Q: How does an antibody grip a surface where small hydroxyl groups, exposed backbone and charges of both signs lie among hydrophobic side chains? That is the problem posed by this site on RBM33 (UniProt Q96EV2).

The target sequence is: CVVSVEGLSSSTTDAQLKSLLMSVGPIQSLQMLPQQRKAIAKFKEPAHALAFQQKFHRHMIDLSHINVALIVE

The starting antibody Fv is: VH: QVQLVQSGGGLVQPGGSLRLSCAASGFTFRSYAMHWVRQAPGKGLEWVSGISGSGSSTHYADSVKGRFTISRDNSKNTVNLQMNSLRAEDTAVYYCARGPFWKSGYFDYWGQGTLVTVSS VL: DVVMTQSPLSLPVTLGQPASISCRSSQSLEHTAGETYLDWYVQKPGQSPQLLIYLGSNRASGVPDRISGSGSGTDFTLRISRVEAEDVGVYYCMQALQTPYTFGQGTKLEIK

Predicted starting complex, target first:
């Protein structure tokens, strides 16, 4: 149910990223780690975490390439 | 109302410099990548440069790399294109355009265009 | 760089008849999730370009349903089912997979 998102543009807000995550499915939590250009998000359903990773891994968003990984809890 | 209002065009000699500006309003400027696209007279569209919402990432077409510099000032809601070492083939109408941070491409709003003429 | 090739470059069409514009890319525009990173734009006489289609087939806001995009991989088509006078302009495909973004040469649609 957990994804990490790395390589985020420094202009990315928690509201923007939450909106993007929720476009795939409902989330339980979002933790922004801006010092590391990273965020950790937990989806309510594991299938949505997989779908988000598949859709956005290595995607260029705001002219920045991002890496999305599934995290085992 | 989303608006992109351009300024700074004109006539310049080869080897000269010119600075284009694009003033944005009606949206959260820092949440959009900004782009310059040009069109030589009677010709098609050519993407020239792009800059991320924060300004930390810049990209250029090979034809302008090393001569043009894109920049933005998020406090003034402006994106600029500094054009140096201009050549006749840089003659074009230059458009600024925005791209949402969550999409690639998707140039949904464009400025009105600014003519740059490089001629002796 | 990804090269985009349009055909035809000039397209005279009778009012009310269909029109098709082909666009081909030098490499696949599909992301691993199956999305196609291709936009279509029109530039009507005297105007700035306008977005028509994004992600290969999705209509931008305000674009009539008689205008559609299709295709995948390296082969893409813009179709206008019934050409109207307001459709006059130059149509461009653009790959949005990676920078530098690149346009096709343009197709000038005109009423004959």
């Amino acid at each position: 149910c957990v994804v990490s998102v790395e390589g985020l543009s420094s202009s990315t807000t928690d509201a923007q990223l939450k909106s993007l995550l929720m476009s795939v499915g409902p989330i339980q939590s979002l933790q922004m780690l801006p010092q590391q250009r990273k965020a950790i998000a937990k989806f309510k359903e594991p299938a949505h975490a997989l779908a988000f990773q598949q859709k956005f891994h290595r995607h260029m968003i705001d002219l920045s390439h991002i890496n999305v990984a599934l995290i085992v809890e | 109302q989303v608006q992109l209002v351009q300024s700074g065009g004109g006539l310049v000699q080869p080897g000269g410099s010119l600075r284009l500006s694009c003033a944005a309003s009606g949206f959260t400027f820092r949440s959009y990548a900004m782009h310059w696209v040009r069109q030589a007279p009677g010709k098609g569209l050519e993407w020239v440069s792009g800059i991320s919402g924060s300004g930390s990432s810049t990209h250029y077409a090979d034809s302008v790399k090393g001569r043009f510099t894109i920049s933005r000032d998020n406090s003034k809601n402006t994106v600029n294109l500094q054009m140096n070492s201009l050549r006749a083939e840089d003659t074009a109408v230059y458009y600024c355009a925005r791209g949402p941070f969550w999409k690639s491409g998707y140039f949904d709003y464009w400025g009105q265009g600014t003519l740059v003429t490089v001629s002796s | 760089d990804v090269v985009m090739t349009q055909s035809p470059l000039s397209l005279p069409v009778t009012l009310g008849q269909p029109a098709s514009i082909s666009c081909r890319s030098s490499q696949s525009l599909e992301h691993t999730a199956g999305e196609t990173y291709l936009d279509w734009y029109v530039q009507k006489p005297g105007q700035s370009p306008q977005l028509l289609i994004y992600l290969g087939s999705n209509r931008a806001s305000g674009v009539p349903d008689r205008i559609s995009g299709s295709g995948s991989g390296t082969d893409f088509t813009l179709r206008i089912s019934r050409v109207e006078a307001e459709d006059v302009g130059v149509y461009y495909c653009m790959q949005a997979l990676q920078t530098p973004y690149t346009f096709g040469q343009g197709t000038k649609l005109e009423i004959k």

A: Polar groups give up water when buried, so they generally need new partners, while hydrophobic groups need a close fit. All structures and binding effects here are predicted by a model, and none should be taken as an experimental result. Numbering is sequential along each chain. Antibody residues are marked heavy or light, and each candidate is compared with the best design so far, the template.

Q: What does heavy F101H do in CDR-H3?

A: The starting design has no reliable pose, so the contacts of heavy Phe101 are unknown. Predicted binding is essentially unchanged, and the template stays. The smaller, more polar ring leaves the pose unresolved.

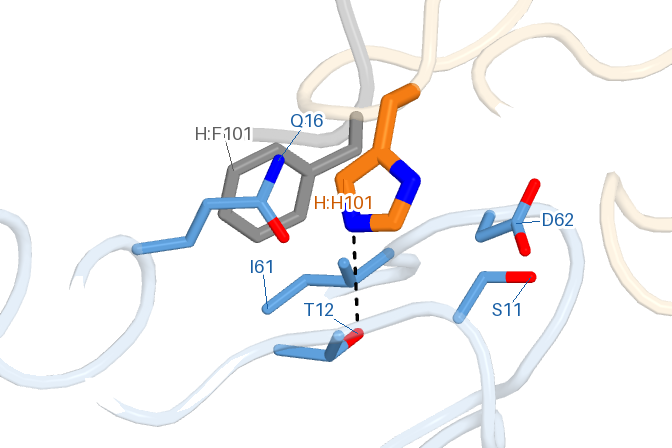
Heavy F101H is shown with target Ser11, Thr12, Ile61 and Asp62, with the old side chain gray, the new one orange and target residues blue. Throughout, dashed lines are the polar contacts of just the one model drawn; some don't hold up in repeat predictions, and the text doesn't count them.

Q: What about heavy S56M in CDR-H2 with light E35Y?

A: Neither old residue can be placed against the target. The pair is predicted to be neutral and is not kept. Two larger, more hydrophobic side chains still give no dependable pose.

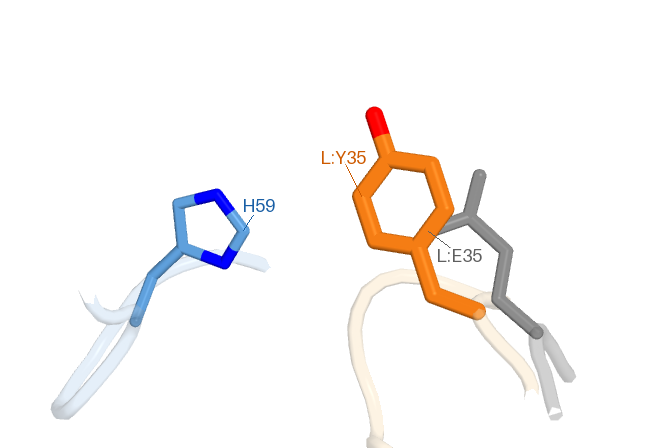
Light E35Y is shown with target His59, the old binder laid onto the new pose.

Q: And heavy S31P in CDR-H1 with heavy F101Y?

A: Again the original contacts are unknown. This candidate ranks lower, and its pose is also uncertain. Proline may restrict the loop unfavorably, but the two effects cannot be separated.

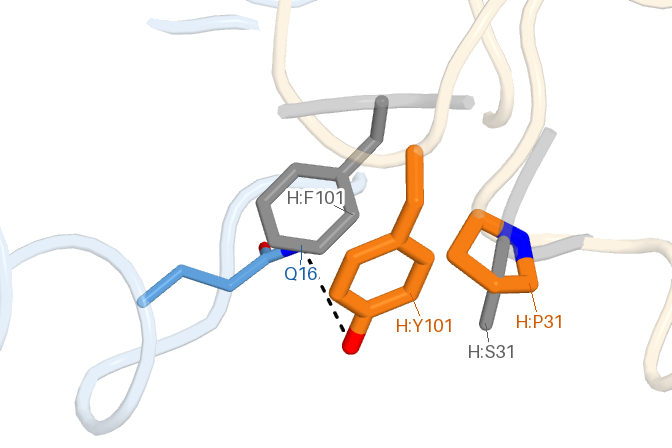
Heavy F101Y and S31P are shown with target Gln16, the old binder laid onto the new pose.

Q: Suppose heavy F101Y comes with heavy S56D?

A: Neither heavy Phe101 nor Ser56 has a known partner. Predicted binding is improved, and this becomes the template. Heavy Asp56 hydrogen-bonds to the side chain and backbone of target Ser10. Heavy Tyr101 hydrogen-bonds to target Ser11 and Thr12, rests against Ile61 and Asp62, and pairs backbone to backbone with Asp62. Both new side chains plausibly suit the hydroxyl-rich target loop, though neither earns the credit alone.

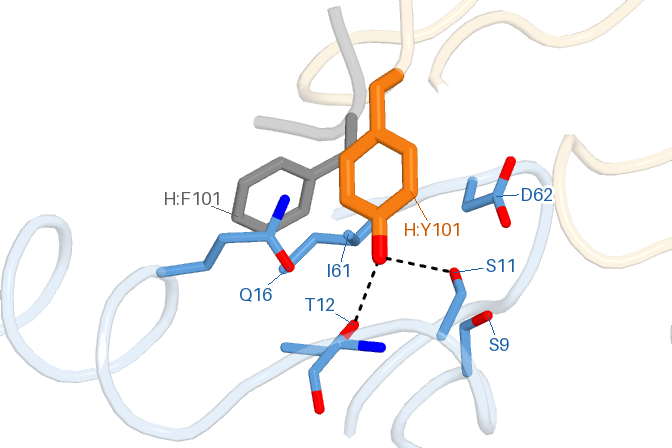
Heavy F101Y is shown with target Ser9, Ser11, Thr12, Ile61 and Asp62.

Q: What happens with heavy G53W in CDR-H2?

A: Heavy Gly53 hydrogen-bonds through its backbone to target Asp62. The substitution is predicted to be deleterious, and the pose becomes uncertain. There may be no room for an indole where the loop approaches so closely.

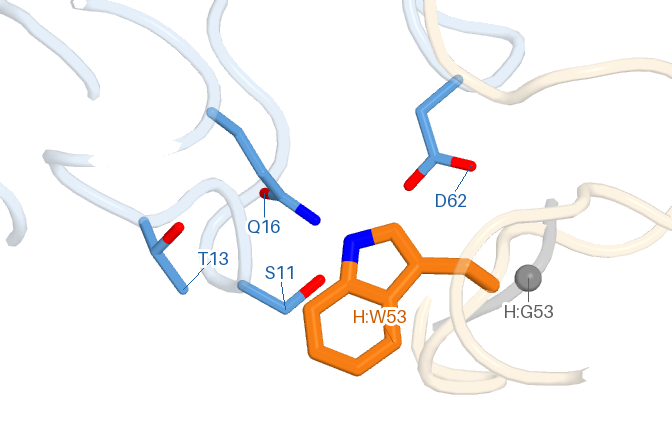
Heavy G53W is shown with target Ser11, Thr13, Gln16 and Asp62.

Q: How do light A33Y and light Y101V fare?

A: Light Ala33 lies against target Lys55, while light Tyr101 grazes target Met60 and Leu63. The candidate ranks worse and has no trustworthy pose. Crowding near Lys55 or lost support from the aromatic ring could be responsible.

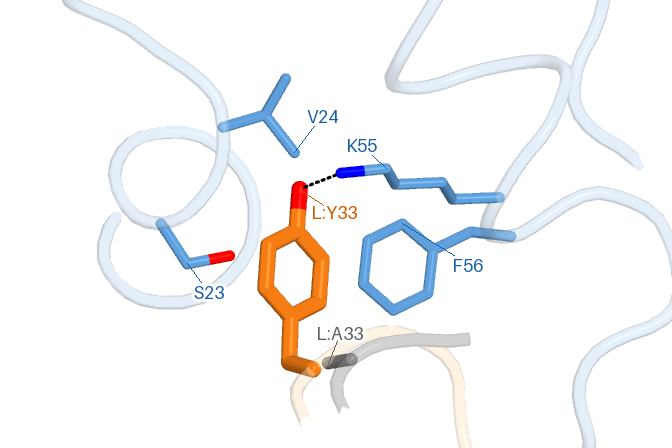
Light A33Y is shown with target Ser23, Val24, Lys55 and Phe56, the old binder laid onto the new pose.

Q: What of heavy S57D with light T32S and A33S?

A: Heavy Ser57, in CDR-H2, hydrogen-bonds to the backbone of target Leu63. Light Thr32 brushes target Gln54 and His57, and light Ala33 meets target Lys55. This candidate ranks higher, and all three substitutions enter the template.

Heavy Asp57 forms a salt bridge with target Arg37, light Ser32 bonds to the backbone of target Gln54, and light Ser33 stays against Lys55. Heavy Ser54 also gains a hydrogen bond to target Ser9. Charge pairing is a likely contributor, though it is not isolated.

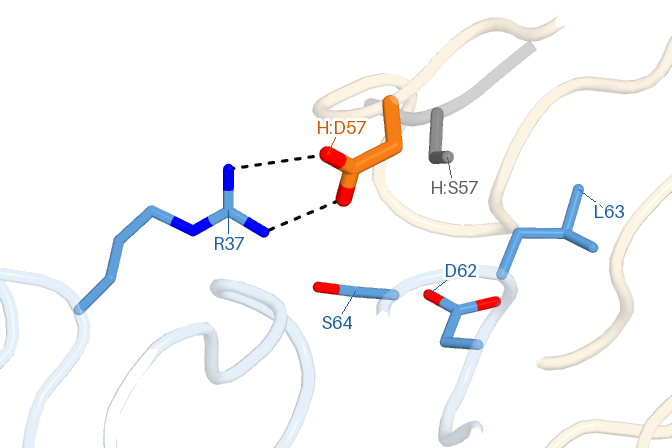
Heavy S57D is shown with target Arg37, Asp62, Leu63 and Ser64.

Q: What follows from heavy D57S with light S32A?

A: The old residues hold the salt bridge to target Arg37 and the bond to the target Gln54 backbone. Predicted binding is reduced. Heavy Ser57 returns to the target Leu63 backbone, and light Ala32 hardly reaches Gln54. Heavy Asp56 loses its bond to the target Ser10 backbone. These polar losses seem to outweigh new packing of heavy Ser54 and Lys103 against target Ser11 and His59, respectively.

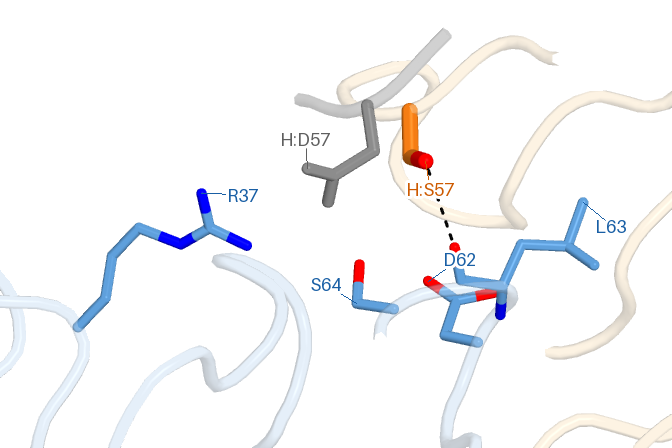
Heavy D57S is shown with target Arg37, Asp62, Leu63 and Ser64.

Q: And heavy D57S with light S32T and S33N?

A: In the template these positions meet target Arg37, Gln54 and Lys55, respectively. The candidate ranks lower. Light Thr32 keeps the Gln54 bond, and light Asn33 adds one to the Lys55 backbone. Heavy Asp56 takes over the Arg37 salt bridge but sits near the like charge of target Asp62, and heavy Ser54 loses its bond to target Ser9. Both candidates that remove heavy Asp57 fall back, which suggests that its charge is useful, although each also alters the light chain.

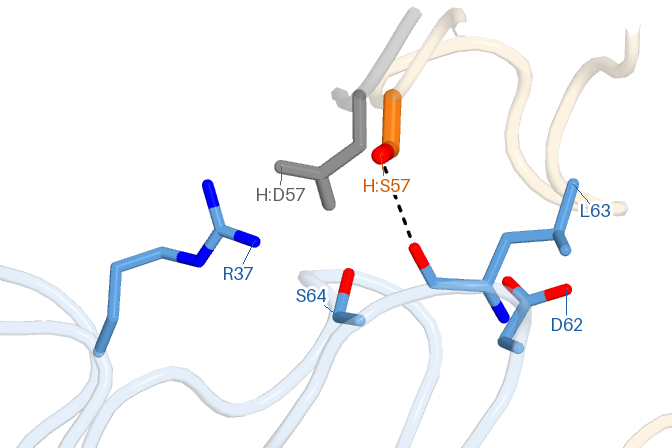
Heavy D57S is shown in this candidate with target Arg37, Asp62, Leu63 and Ser64.

Q: What do heavy Y101N and K103N do in CDR-H3?

A: Heavy Tyr101 spans target Ser11, Thr12, Ile61 and Asp62, whereas heavy Lys103 only skims target His59 and Met60. The pair ranks far worse, with no reliable pose. Asparagine is probably too short to replace the tyrosine, though the second substitution may contribute.

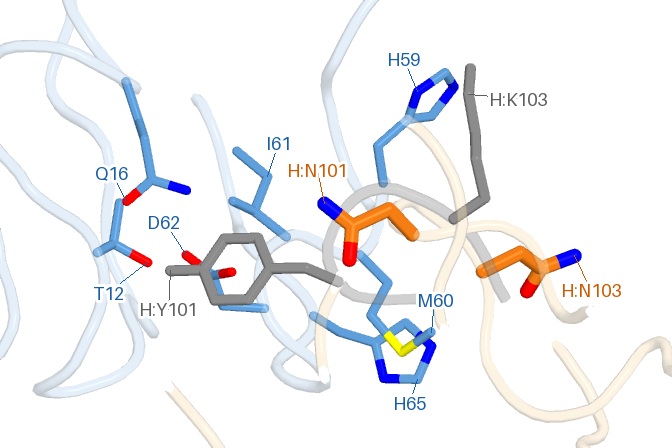
Heavy Y101N and K103N are shown with target Thr12, His59, Met60, Ile61 and Asp62.

Q: How about heavy A33T in CDR-H1 with heavy K103S?

A: Heavy Ala33 sits against target Leu63, and heavy Lys103 has its marginal contact with target His59 and Met60. Predicted binding is greatly improved, making this the template. Heavy Thr33 touches both target Asp62 and Leu63, heavy Ser103 just grazes Met60, and heavy Tyr101 gains a hydrogen bond to target Ser9. Threonine may fill spare space while serine removes a long, charged side chain with little to do. Their separate shares are unknown.

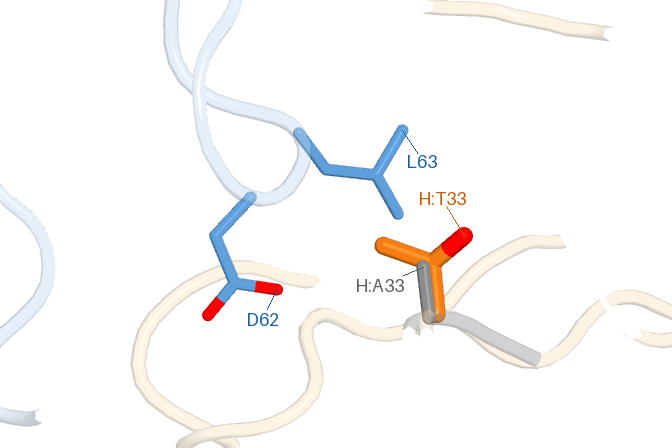
Heavy A33T is shown with target Asp62 and Leu63.

Q: What does heavy D56S do alone?

A: Heavy Asp56 bonds to both the backbone and side chain of target Ser10 and leans on target Arg37. The substitution is predicted to be strongly deleterious. Serine keeps only the bond to the Ser10 side chain, and heavy Ser54 loses its bonds to target Ser9 and Asp62. New contacts, including heavy Ser31 to target Gln16 and heavy Asp57 to target Ser9, apparently do not compensate. The carboxylate probably helps seat the surrounding CDR-H2 loop.

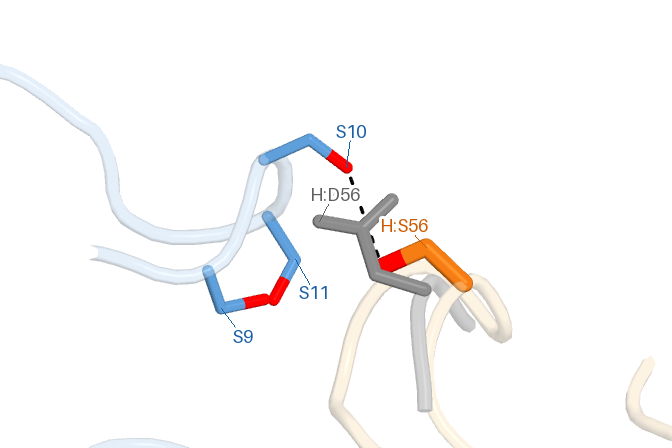
Heavy D56S is shown with target Ser9, Ser10 and Ser11, the old binder laid onto the new pose.

Q: And heavy S103Y?

A: Heavy Ser103 makes only glancing contact with target Met60. The candidate ranks far lower. Tyrosine finds no stable partner, and the CDR-H2 contacts shift: heavy Ser54 trades target Asp62 for Ser11, heavy Asp56 loses the target Ser10 backbone, and heavy Asp57 reaches target Leu63 and Ser64. Bulk here may disturb how the antibody sits, which would also fit the earlier gain when lysine gives way to serine.

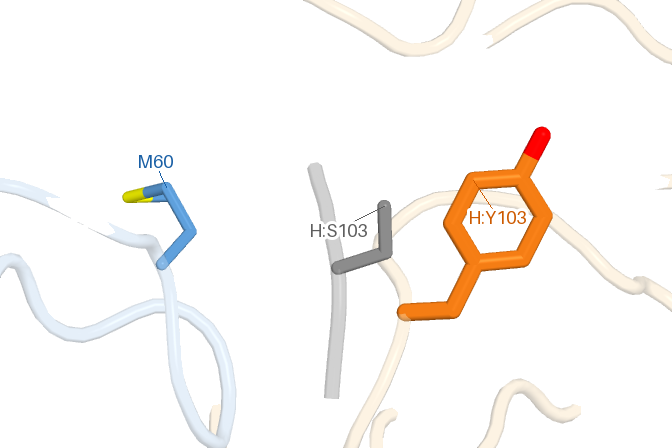
Heavy S103Y is shown with target Met60.

Q: What comes of heavy S52K and D57Q with light S32D?

A: Heavy Ser52 touches target Asp62, heavy Asp57 pairs with target Arg37, and light Ser32 bonds to the backbone of target Gln54 and Lys55. Predicted binding is sharply reduced, and no clear pose remains. Lysine may crowd CDR-H2, glutamine cannot form a salt bridge, and aspartate cannot donate a hydrogen bond to a backbone carbonyl. Any of these could matter.

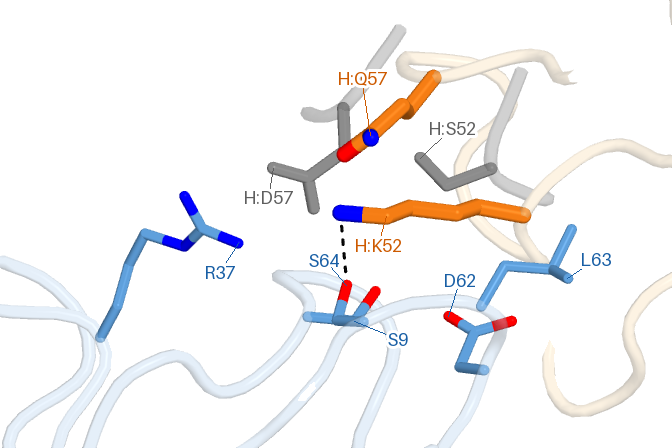
Heavy S52K and D57Q are shown with target Ser9, Arg37, Asp62 and Leu63.

Q: How does heavy Y101R with light E35A compare?

A: Heavy Tyr101 hydrogen-bonds to target Ser9, Ser11 and Thr12 and lies against Ile61 and Asp62. Light Glu35 scarcely meets target His59. This candidate ranks much worse. Heavy Arg101 keeps the Ser11 bond and the backbone pairing and adds a salt bridge to Asp62, but loses Ser9, Thr12 and Ile61. Heavy Ser54 loses its bonds to Asp62, and light Ala35 has no steady contact. The charge pair and scattered gains elsewhere seem a poor exchange for the tyrosine's network, though the light substitution may share the cost.

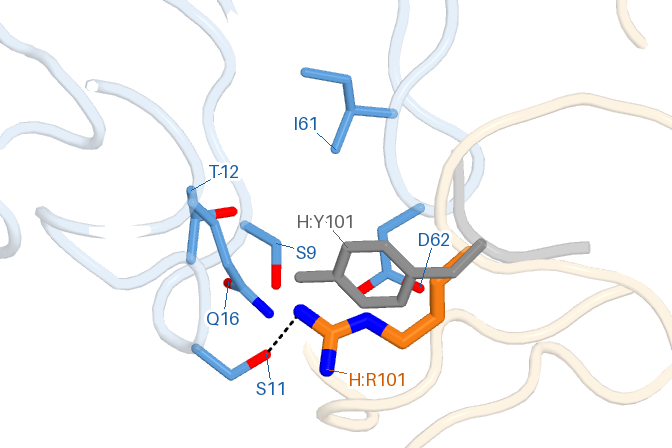
Heavy Y101R is shown with target Ser9, Ser11, Thr12, Ile61 and Asp62.

Q: Which design ranks highest overall?

A: It carries heavy A33T, S56D, S57D, F101Y and K103S with light T32S and A33S. It ranks far better than the start, and its predicted interface is moderately confident.

Its sequence is: VH: QVQLVQSGGGLVQPGGSLRLSCAASGFTFRSYTMHWVRQAPGKGLEWVSGISGSGDDTHYADSVKGRFTISRDNSKNTVNLQMNSLRAEDTAVYYCARGPYWSSGYFDYWGQGTLVTVSS VL: DVVMTQSPLSLPVTLGQPASISCRSSQSLEHSSGETYLDWYVQKPGQSPQLLIYLGSNRASGVPDRISGSGSGTDFTLRISRVEAEDVGVYYCMQALQTPYTFGQGTKLEIK

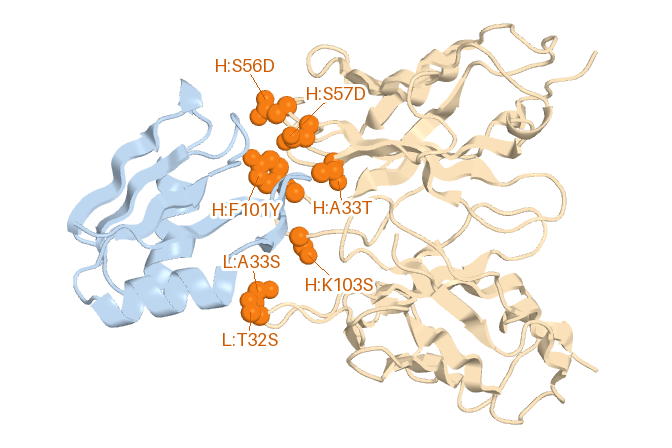
The whole final complex is shown with the target pale blue, the binder pale orange and side chains that differ from the start as orange spheres.

Q: What does this target want from a binder?

A: The predictions favor a hydrogen-bond network around target Ser9 to Thr12 and Asp62. They favor tyrosine at heavy 101, for both its ring and its hydroxyl, and aspartates at heavy 56 and 57, facing target Ser10 and Arg37. The preferred design also has a compact threonine at heavy 33 against target Asp62 and Leu63, and serines at light 32 and 33 along the target backbone at Gln54 and Lys55, though these arrive in groups. Heavy Trp102 covers target Ile61, and heavy His35 and His59 meet target Leu63, but these three are never varied.

The predictions favor keeping heavy 53 and 103 small, and possibly heavy 52 and light 33 too. They argue against adding bulk there, removing the CDR-H2 carboxylates, or giving up several well-placed hydrogen bonds for one salt bridge.